Designing an antibody Fv against a flatworm KOW domain-containing protein

The target is a KOW domain-containing protein from a flatworm (Platyhelminthes), and the sequence used may be just one domain of it. Its binding site is a highly charged surface where a strand runs through a loop into a helix, with another helix nearby.

Target sequence: MSAPLSKELRAKYKVRSMPIRKGDEVQVVRGEKKENTSAKVVKVYRKKFIIQIERGQCRKSNGSYVPIGFHPSNVVIHKLKLDRDRRSLLDRKAAGKLPPTDKNKYTEEAIGN

Starting Fv: VH: QVQLVQSGAEVKKPGSSVKVSCKASGGTFSTYAFHWVRQAPGQGLEWIGRIIPKYGSTNYNQKFKGRATITADKSTSTAYMELSSLRSEDTAVYYCARDITYLDDGVDYWGQGTLVTVSS VL: QIQLTQSPSSLSASVGDRVTITCSASSSVYYMYWYQQKPGKAPKAWIYYTDALESGVPSRFSGSGSGTDYTLTISSLQPEDFATYYCQQYSPNSLTFGGGTKVEIK

Backbone model:
């Protein structure tokens, strides 16, 4: 249930992808509903492997609207919903890309953050 | 748990310098950014600069470049801020504060503050 | 250098009132941070990442906003909420604070 980070976020955090969550801002980059603007994630259905985003709806013939589901692989995260726990996850994922010797040494230190 | 303890109040003459210390305990020191922020009496908060002790990298408010020097001693877990060419408008409480992370986010722990009074 | 403008600079309110403090940035920022300060004490971290409450902050506080316009809201003001509140942003190489908003007893 992870989506890739934007080029800017990858550079800032040194992380390629994050588990997607409600409140992230994403851009649909593949499929019929590809857009060049971003929208906030309003629901995440982990068992179905889909997300719903603001204004991600289609209009039925009777005038009502139904939400469209998007697969996380078809979106890019442009802004993360952060809190202390998620910020710590970013730090741990970035540290996990250290060389193998540094990675092994890391297990000897106290868990930070 | 994390505690920042600053050096005591100082009274200085115009044209002199002051060096304030900030000892960190109860948490990781070298990889977090440590900021210095001052507050003149009855005024708001003003950022001076910060250091990341592991790398010795500093970043300063342009207003204080040339007058402020921020350093750190990893062996004692202590950050320092030195302000030179003091003027009466430098009278303020000087705070140290630890960044949430090493990536220059917000700050989460503040020292008790150090009053520096500049008077003739 | 991004400038932060807080509004109002001070306000008087009664216990139970809904209070809204605004912070406008001179250019777009990703996140806004908020601090509470009581007289004679250091500031305390209050809201991180625009809308994440620090541990121990009552749920009557909330933060919101994006781009240049951010708010701190107290849904029902309590006696312990009378303080000065500061917004803060950090963009690369520049940390700035708003001028503060003093919340006083009416």
């Amino acid at each position: 249930m992870s989506a890739p980070l934007s080029k800017e976020l990858r550079a800032k955090y040194k992380v390629r992808s994050m588990p997607i969550r409600k409140g992230d801002e994403v851009q649909v980059v593949r499929g019929e509903k590809k857009e060049n603007t971003s929208a906030k994630v309003v629901k995440v259905y982990r068992k179905k492997f889909i997300i719903q985003i603001e204004r991600g709806q289609c209009r039925k013939s009777n005038g009502s609207y139904v939400p469209i589901g998007f697969h996380p692989s078809n979106v890019v995260i442009h802004k993360l919903k952060l809190d202390r726990d998620r910020r710590s996850l970013l730090d741990r994922k970035a540290a996990g890309k250290l060389p193998p010797t540094d990675k092994n040494k890391y297990t000897e230190e106290a868990i930070g953050n | 748990q994390v505690q920042l303890v600053q050096s005591g109040a100082e009274v200085k003459k115009p044209g002199s310098s002051v060096k304030v210390s900030c000892k960190a305990s109860g948490g990781t020191f070298s990889t977090y950014a440590f900021h210095w922020v001052r507050q003149a009496p009855g005024q708001g908060l003003e950022w001076i600069g910060r250091i990341i002790p592991k790398y010795g990298s500093t970043n300063y408010n342009q207003k204080f470049k040339g007058r402020a020097t921020i350093t750190a001693d990893k062996s004692t877990s202590t950050a320092y801020m030195e302000l030179s060419s003091l003027r009466s408008e430098d009278t303020a409480v000087y705070y140290c504060a630890r960044d949430i992370t090493y990536l220059d986010d917000g700050v989460d722990y503040w020292g008790q503050g150090t009053l520096v009074t500049v008077s003739s | 250098q991004i400038q932060l403008t807080q509004s109002p600079s001070s306000l008087s309110a009664s216990v139970g009132d809904r209070v809204t403090i605004t912070c406008s940035a001179s250019s777009s920022v990703y996140y806004m941070y908020w601090y509470q300060q009581k007289p004679g004490k250091a500031p305390k971290a209050w809201i991180y990442y625009t809308d994440a409450l620090e541990s121990g902050v009552p749920s009557r506080f909330s933060g919101s906003g994006s781009g240049t316009d951010y708010t701190l809201t107290i849904s029902s003001l309590q006696p312990e909420d009378f303080a000065t509140y500061y917004c803060q942003q950090y963009s690369p190489n520049s940390l700035t604070f708003g001028g503060g908003t003093k919340v006083e007893i009416k």

All structures and outcomes here come from computation, and none has been measured. Antibody residues are marked HC (heavy chain) or LC (light chain), and unmarked residues belong to the target. Numbering is sequential along each chain.

At the start, the light chain makes most of the contacts. LC Tyr30, LC Tyr31 and LC Tyr49 lie along the stretch from Lys79 to Arg87, while LC Asp51 and LC Glu54 form salt bridges with Lys81 and Arg84, respectively. CDR-H3 reaches Arg87. Each design is made from, and compared with, the best one so far, called the template.

The first design carries HC Y102F + D105S in CDR-H3, and the modelled interface deteriorates sharply. HC Tyr102 has no stable target contact in the template, whereas HC Asp105 forms a salt bridge with Arg87. Losing that charge pair is a plausible cause, but the variant cannot be placed reliably and neither mutation is tested alone.

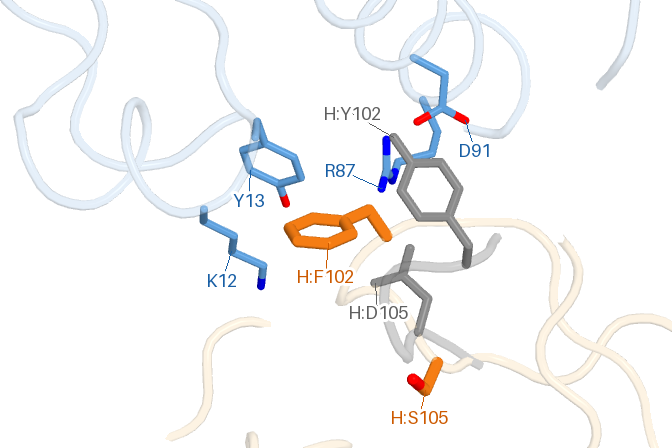
HC Y102F + D105S laid onto the template's pose, with old side chains gray, new ones orange, and target residues Lys12, Tyr13, Arg87 and Asp91 blue. Each close-up shows one of several predicted models, with close polar atoms joined by dashes; a bond that most other predictions lack is treated as absent in the text.

HC D105Y + LC A52Y is computed to be strongly unfavorable. It also removes the acid that pairs with Arg87, and puts a bulky ring in CDR-L2 where LC Ala52 rests against Asp83. Lost charge or crowding could be responsible, and no dependable pose emerges to distinguish them.

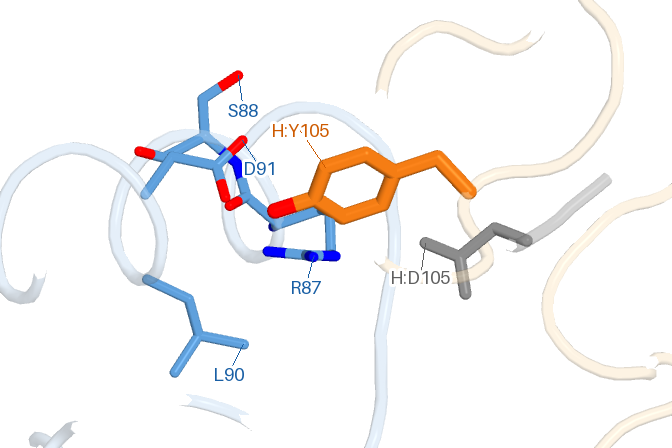
HC D105Y laid onto the template's pose, near Arg87, Ser88, Leu90 and Asp91.

With HC T101A + D108Q, both in CDR-H3, the modelled interface deteriorates severely. In the template, HC Thr101 hydrogen-bonds to Arg87 and HC Asp108 grazes Arg84. Alanine lacks the hydroxyl and glutamine the charge, so both may suit these arginines less well, although the variant's placement is uncertain.

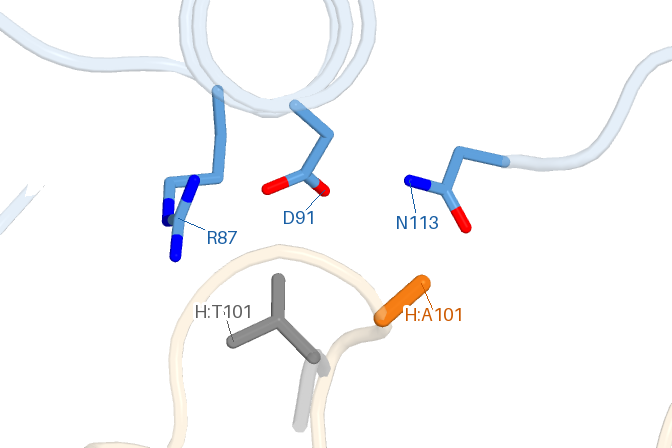
HC T101A laid onto the template's pose, near Arg87, Asp91 and Asn113.

HC D99G, at the base of CDR-H3, is computed to be favorable and becomes the template. Neither aspartate nor glycine touches the target consistently, so direct contacts do not explain the gain. The pose shifts, perhaps because glycine lets the loop settle differently.

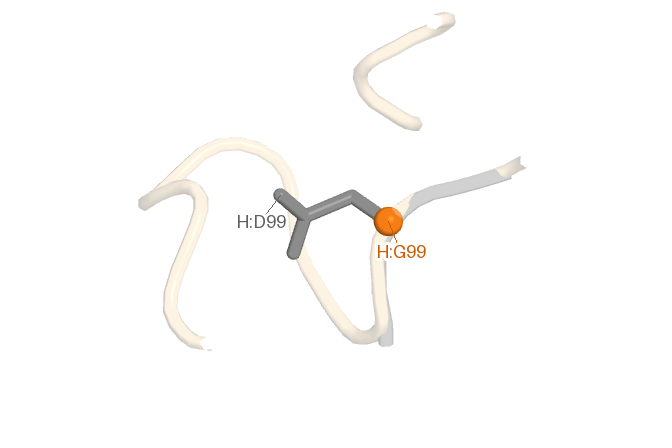
HC D99G, with the previous binder laid onto the new pose and no target residue close enough to draw.

The CDR-L1 mutation LC Y30F leaves the modelled interface about as good as before and is not kept. Phenylalanine retains the backbone hydrogen bond to Lys79, but loses tyrosine's packing against that residue and its hydrogen bond to Glu8. The hydroxyl therefore appears dispensable.

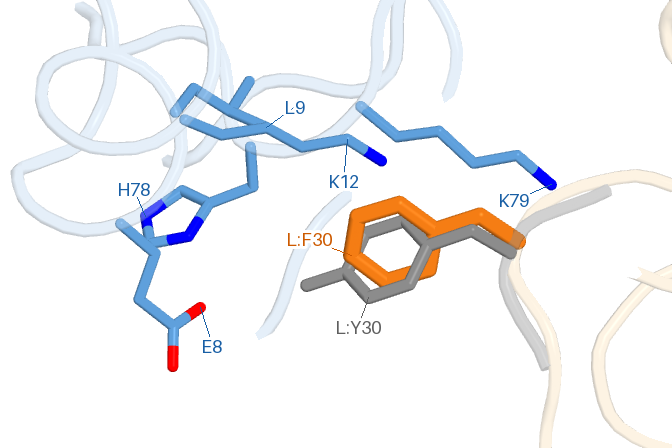
LC Y30F beside Glu8, Leu9, Lys12, His78 and Lys79.

HC V107I is computed to be neutral, so the template stays. This CDR-H3 position makes no lasting target contact with either side chain, which fits the small effect of one extra carbon.

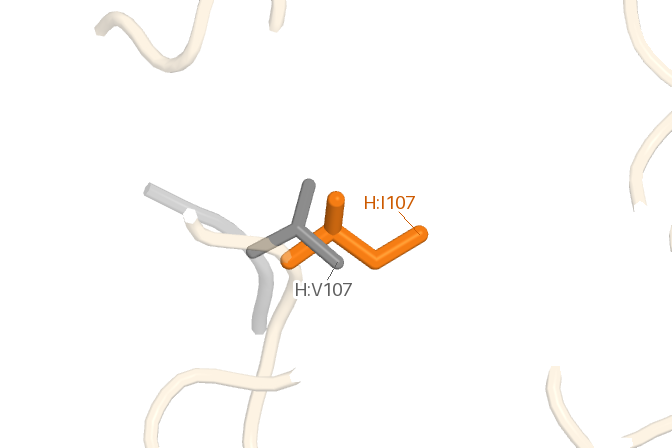
HC V107I, with no target residue near enough to show.

With HC T101S + LC A52N, the modelled interface improves, and both mutations are carried forward. HC Ser101 keeps threonine's hydrogen bond and packing with Arg87. LC Asn52 still rests against Asp83 and adds a hydrogen bond to the backbone of Leu82. As the pose shifts, the framework residue LC Tyr48 gains packing against Asp83 and loses its hydrogen bond to Arg84. The new bond to Leu82 is an attractive explanation, but the two mutations' effects cannot be separated.

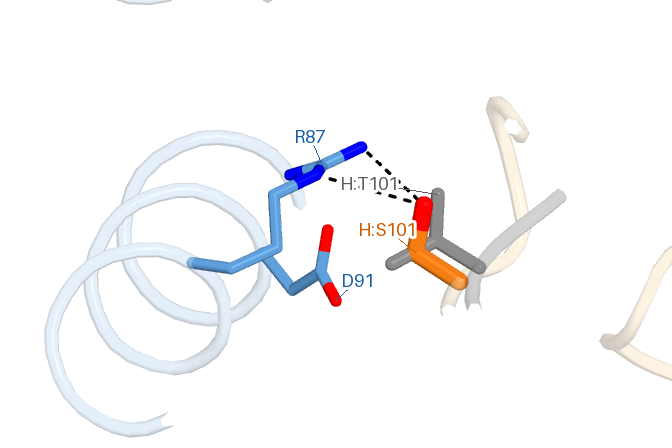
HC T101S near Arg87 and Asp91, with the previous binder laid onto the new pose.

LC Y30K + D51Y is computed to be highly unfavorable. The antibody adopts a different pose, in which LC Lys30 forms a salt bridge with Glu32 in place of tyrosine's contacts with Glu8 and Lys79. LC Tyr51 loses the salt bridge to Lys81 and finds no regular partner. The new charge pair apparently cannot make up for the lost anchors.

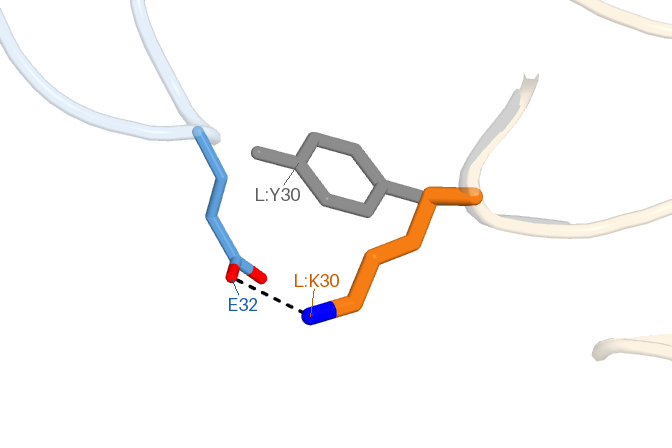
LC Y30K near Glu32, with the previous binder laid onto the new pose.

On introducing LC Y31W in CDR-L1, the modelled interface deteriorates greatly. LC Tyr31 packs against Lys79 and Leu82 and hydrogen-bonds to the backbone of Leu80, whereas tryptophan keeps only the Leu82 contact. LC Tyr30 also loses its packing against Lys79, although HC Ser101 gains a hydrogen bond to Asp91. The larger ring probably cannot reproduce tyrosine's combination of fit and hydrogen bonding.

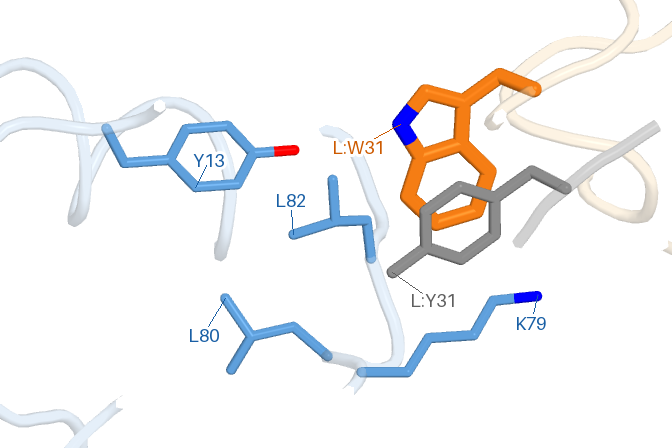
LC Y31W among Tyr13, Lys79, Leu80 and Leu82.

The CDR-L2 pair LC D51I + N52S is computed to be very unfavorable. Isoleucine cannot form the salt bridge to Lys81, and serine may be too short to reach the Leu82 backbone as asparagine does. These are inferences from the template, since the variant has no trustworthy pose.

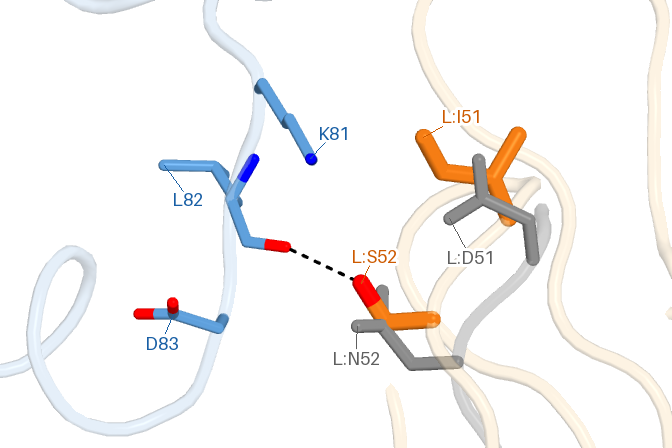
LC D51I + N52S beside Lys81, Leu82 and Asp83.

LC Y31M makes the modelled interface deteriorate steeply. Methionine still lies against Leu82, but the Lys79 packing and Leu80 hydrogen bond disappear. In the shifted pose, HC Ser101 lets go of Arg87 and LC Tyr30 loses its backbone bond to Lys79. New packing, by HC Tyr55 against Thr107 and LC Tyr30 against Lys12, does not compensate. Hydrophobic contact alone seems insufficient at this position.

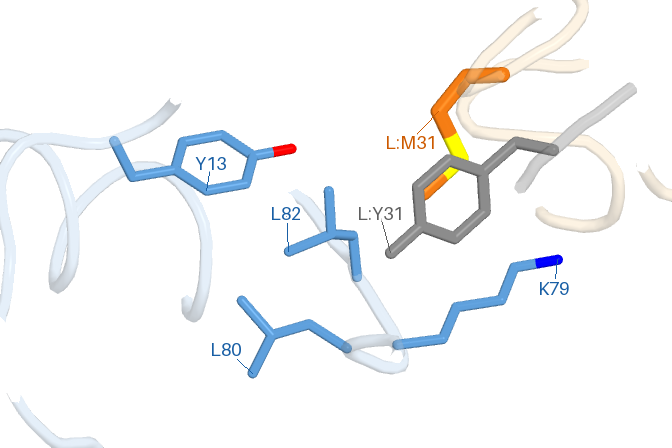
LC Y31M among Tyr13, Lys79, Leu80 and Leu82.

The design with HC I100E + LC Y31V is computed to be strongly unfavorable. In CDR-H3, HC Glu100 turns a glancing contact with Arg84 into packing and a salt bridge, but HC Asp108 loses its own bridge to that arginine. LC Val31 merely brushes Leu82. LC Tyr30 takes up contacts with Leu80 and Leu82 while releasing Glu8, and HC Ser101 no longer packs against Arg87. The result fits the other replacements of LC Tyr31, though the heavy-chain mutation may contribute.

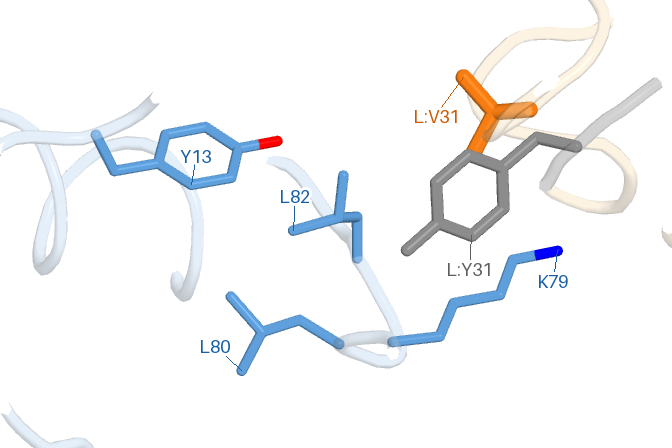
LC Y31V among Tyr13, Lys79, Leu80 and Leu82.

With HC S101Q, the modelled interface deteriorates. Serine's hydrogen bond and packing with Arg87 give way to a marginal contact with Asp91. Threonine and serine both hold a hydroxyl close to the backbone, and glutamine is probably too long to engage the arginine in the same way.

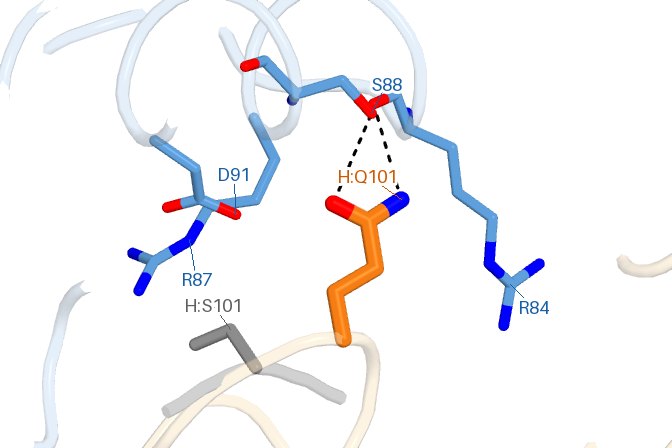
HC S101Q near Arg84, Arg87, Ser88 and Asp91.

HC Y32K + S57K is computed to be favorable and becomes the template. HC position 32, in CDR-H1, has no persistent target contact before or after. In CDR-H2, HC Lys57 now packs against Glu108, whereas serine had no stable partner. A long, positive side chain plausibly suits this acidic spot, but no salt bridge is seen and either mutation could supply the gain.

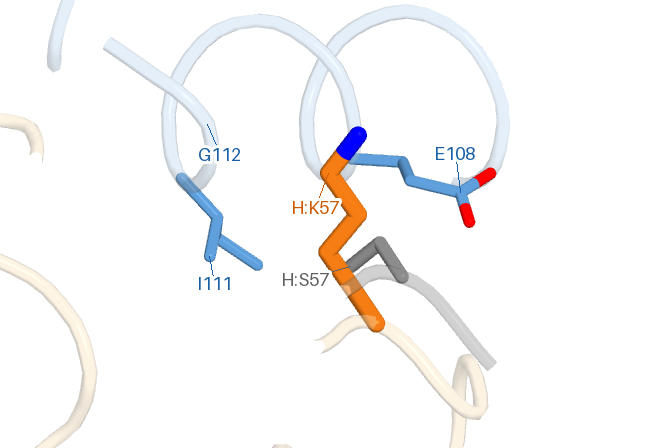
HC S57K near Glu108, Ile111 and Gly112.

After HC K57R, the modelled interface holds roughly level, and lysine is retained. Arginine leaves Glu108 and only skims Pro100 and Asp102. This suggests that the particular contact with Glu108 is not essential, at least while the positive charge remains.

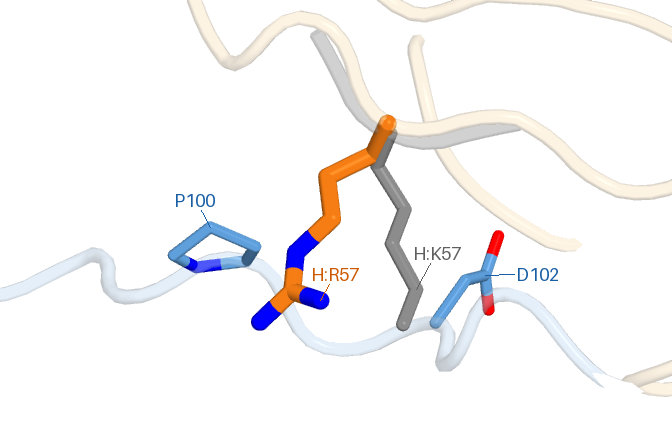
HC K57R near Pro100 and Asp102, with the previous binder laid onto the new pose.

The best design overall carries HC Y32K + S57K + D99G + T101S and LC A52N. Its interface is predicted with confidence and is computed to be far more favorable than the starting one.

Final Fv: VH: QVQLVQSGAEVKKPGSSVKVSCKASGGTFSTKAFHWVRQAPGQGLEWIGRIIPKYGKTNYNQKFKGRATITADKSTSTAYMELSSLRSEDTAVYYCARGISYLDDGVDYWGQGTLVTVSS VL: QIQLTQSPSSLSASVGDRVTITCSASSSVYYMYWYQQKPGKAPKAWIYYTDNLESGVPSRFSGSGSGTDYTLTISSLQPEDFATYYCQQYSPNSLTFGGGTKVEIK

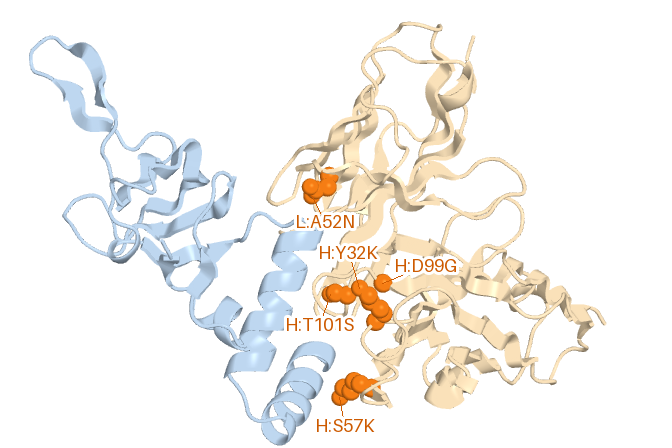
The final complex, with the target pale blue, the binder pale orange and side chains that differ from the start as orange spheres.

The predictions favor a binder that holds the Lys79 to Arg87 stretch with aromatic rings, hydrogen bonds to the backbone, and acids facing its basic residues. The clearest preference is for tyrosine at LC 31, while LC 30 accepts either tyrosine or phenylalanine. LC Tyr48 and LC Tyr49 add packing, and asparagine at LC 52 reaches the Leu82 backbone. LC Asp51 pairs with Lys81, LC Glu54 and HC Asp108 pair with Arg84, and a short hydroxyl side chain at HC 101 suits Arg87.

The final model also covers the target's C-terminal helix. HC Ile52, HC Tyr55, HC Tyr102 and HC Leu103 gather hydrophobic surface around Ile111, while HC Arg50 and LC Asn93 bond to the backbone of Ile111 and Gly112, respectively. Most of these positions are untested. Glycine at HC 99 is favored, as are the lysines at HC 32 and HC 57 taken together. The predictions argue against replacing LC Tyr31 or lengthening HC Ser101 and, on the evidence of paired mutations only, against removing the acids at LC 51, HC 105 and HC 108.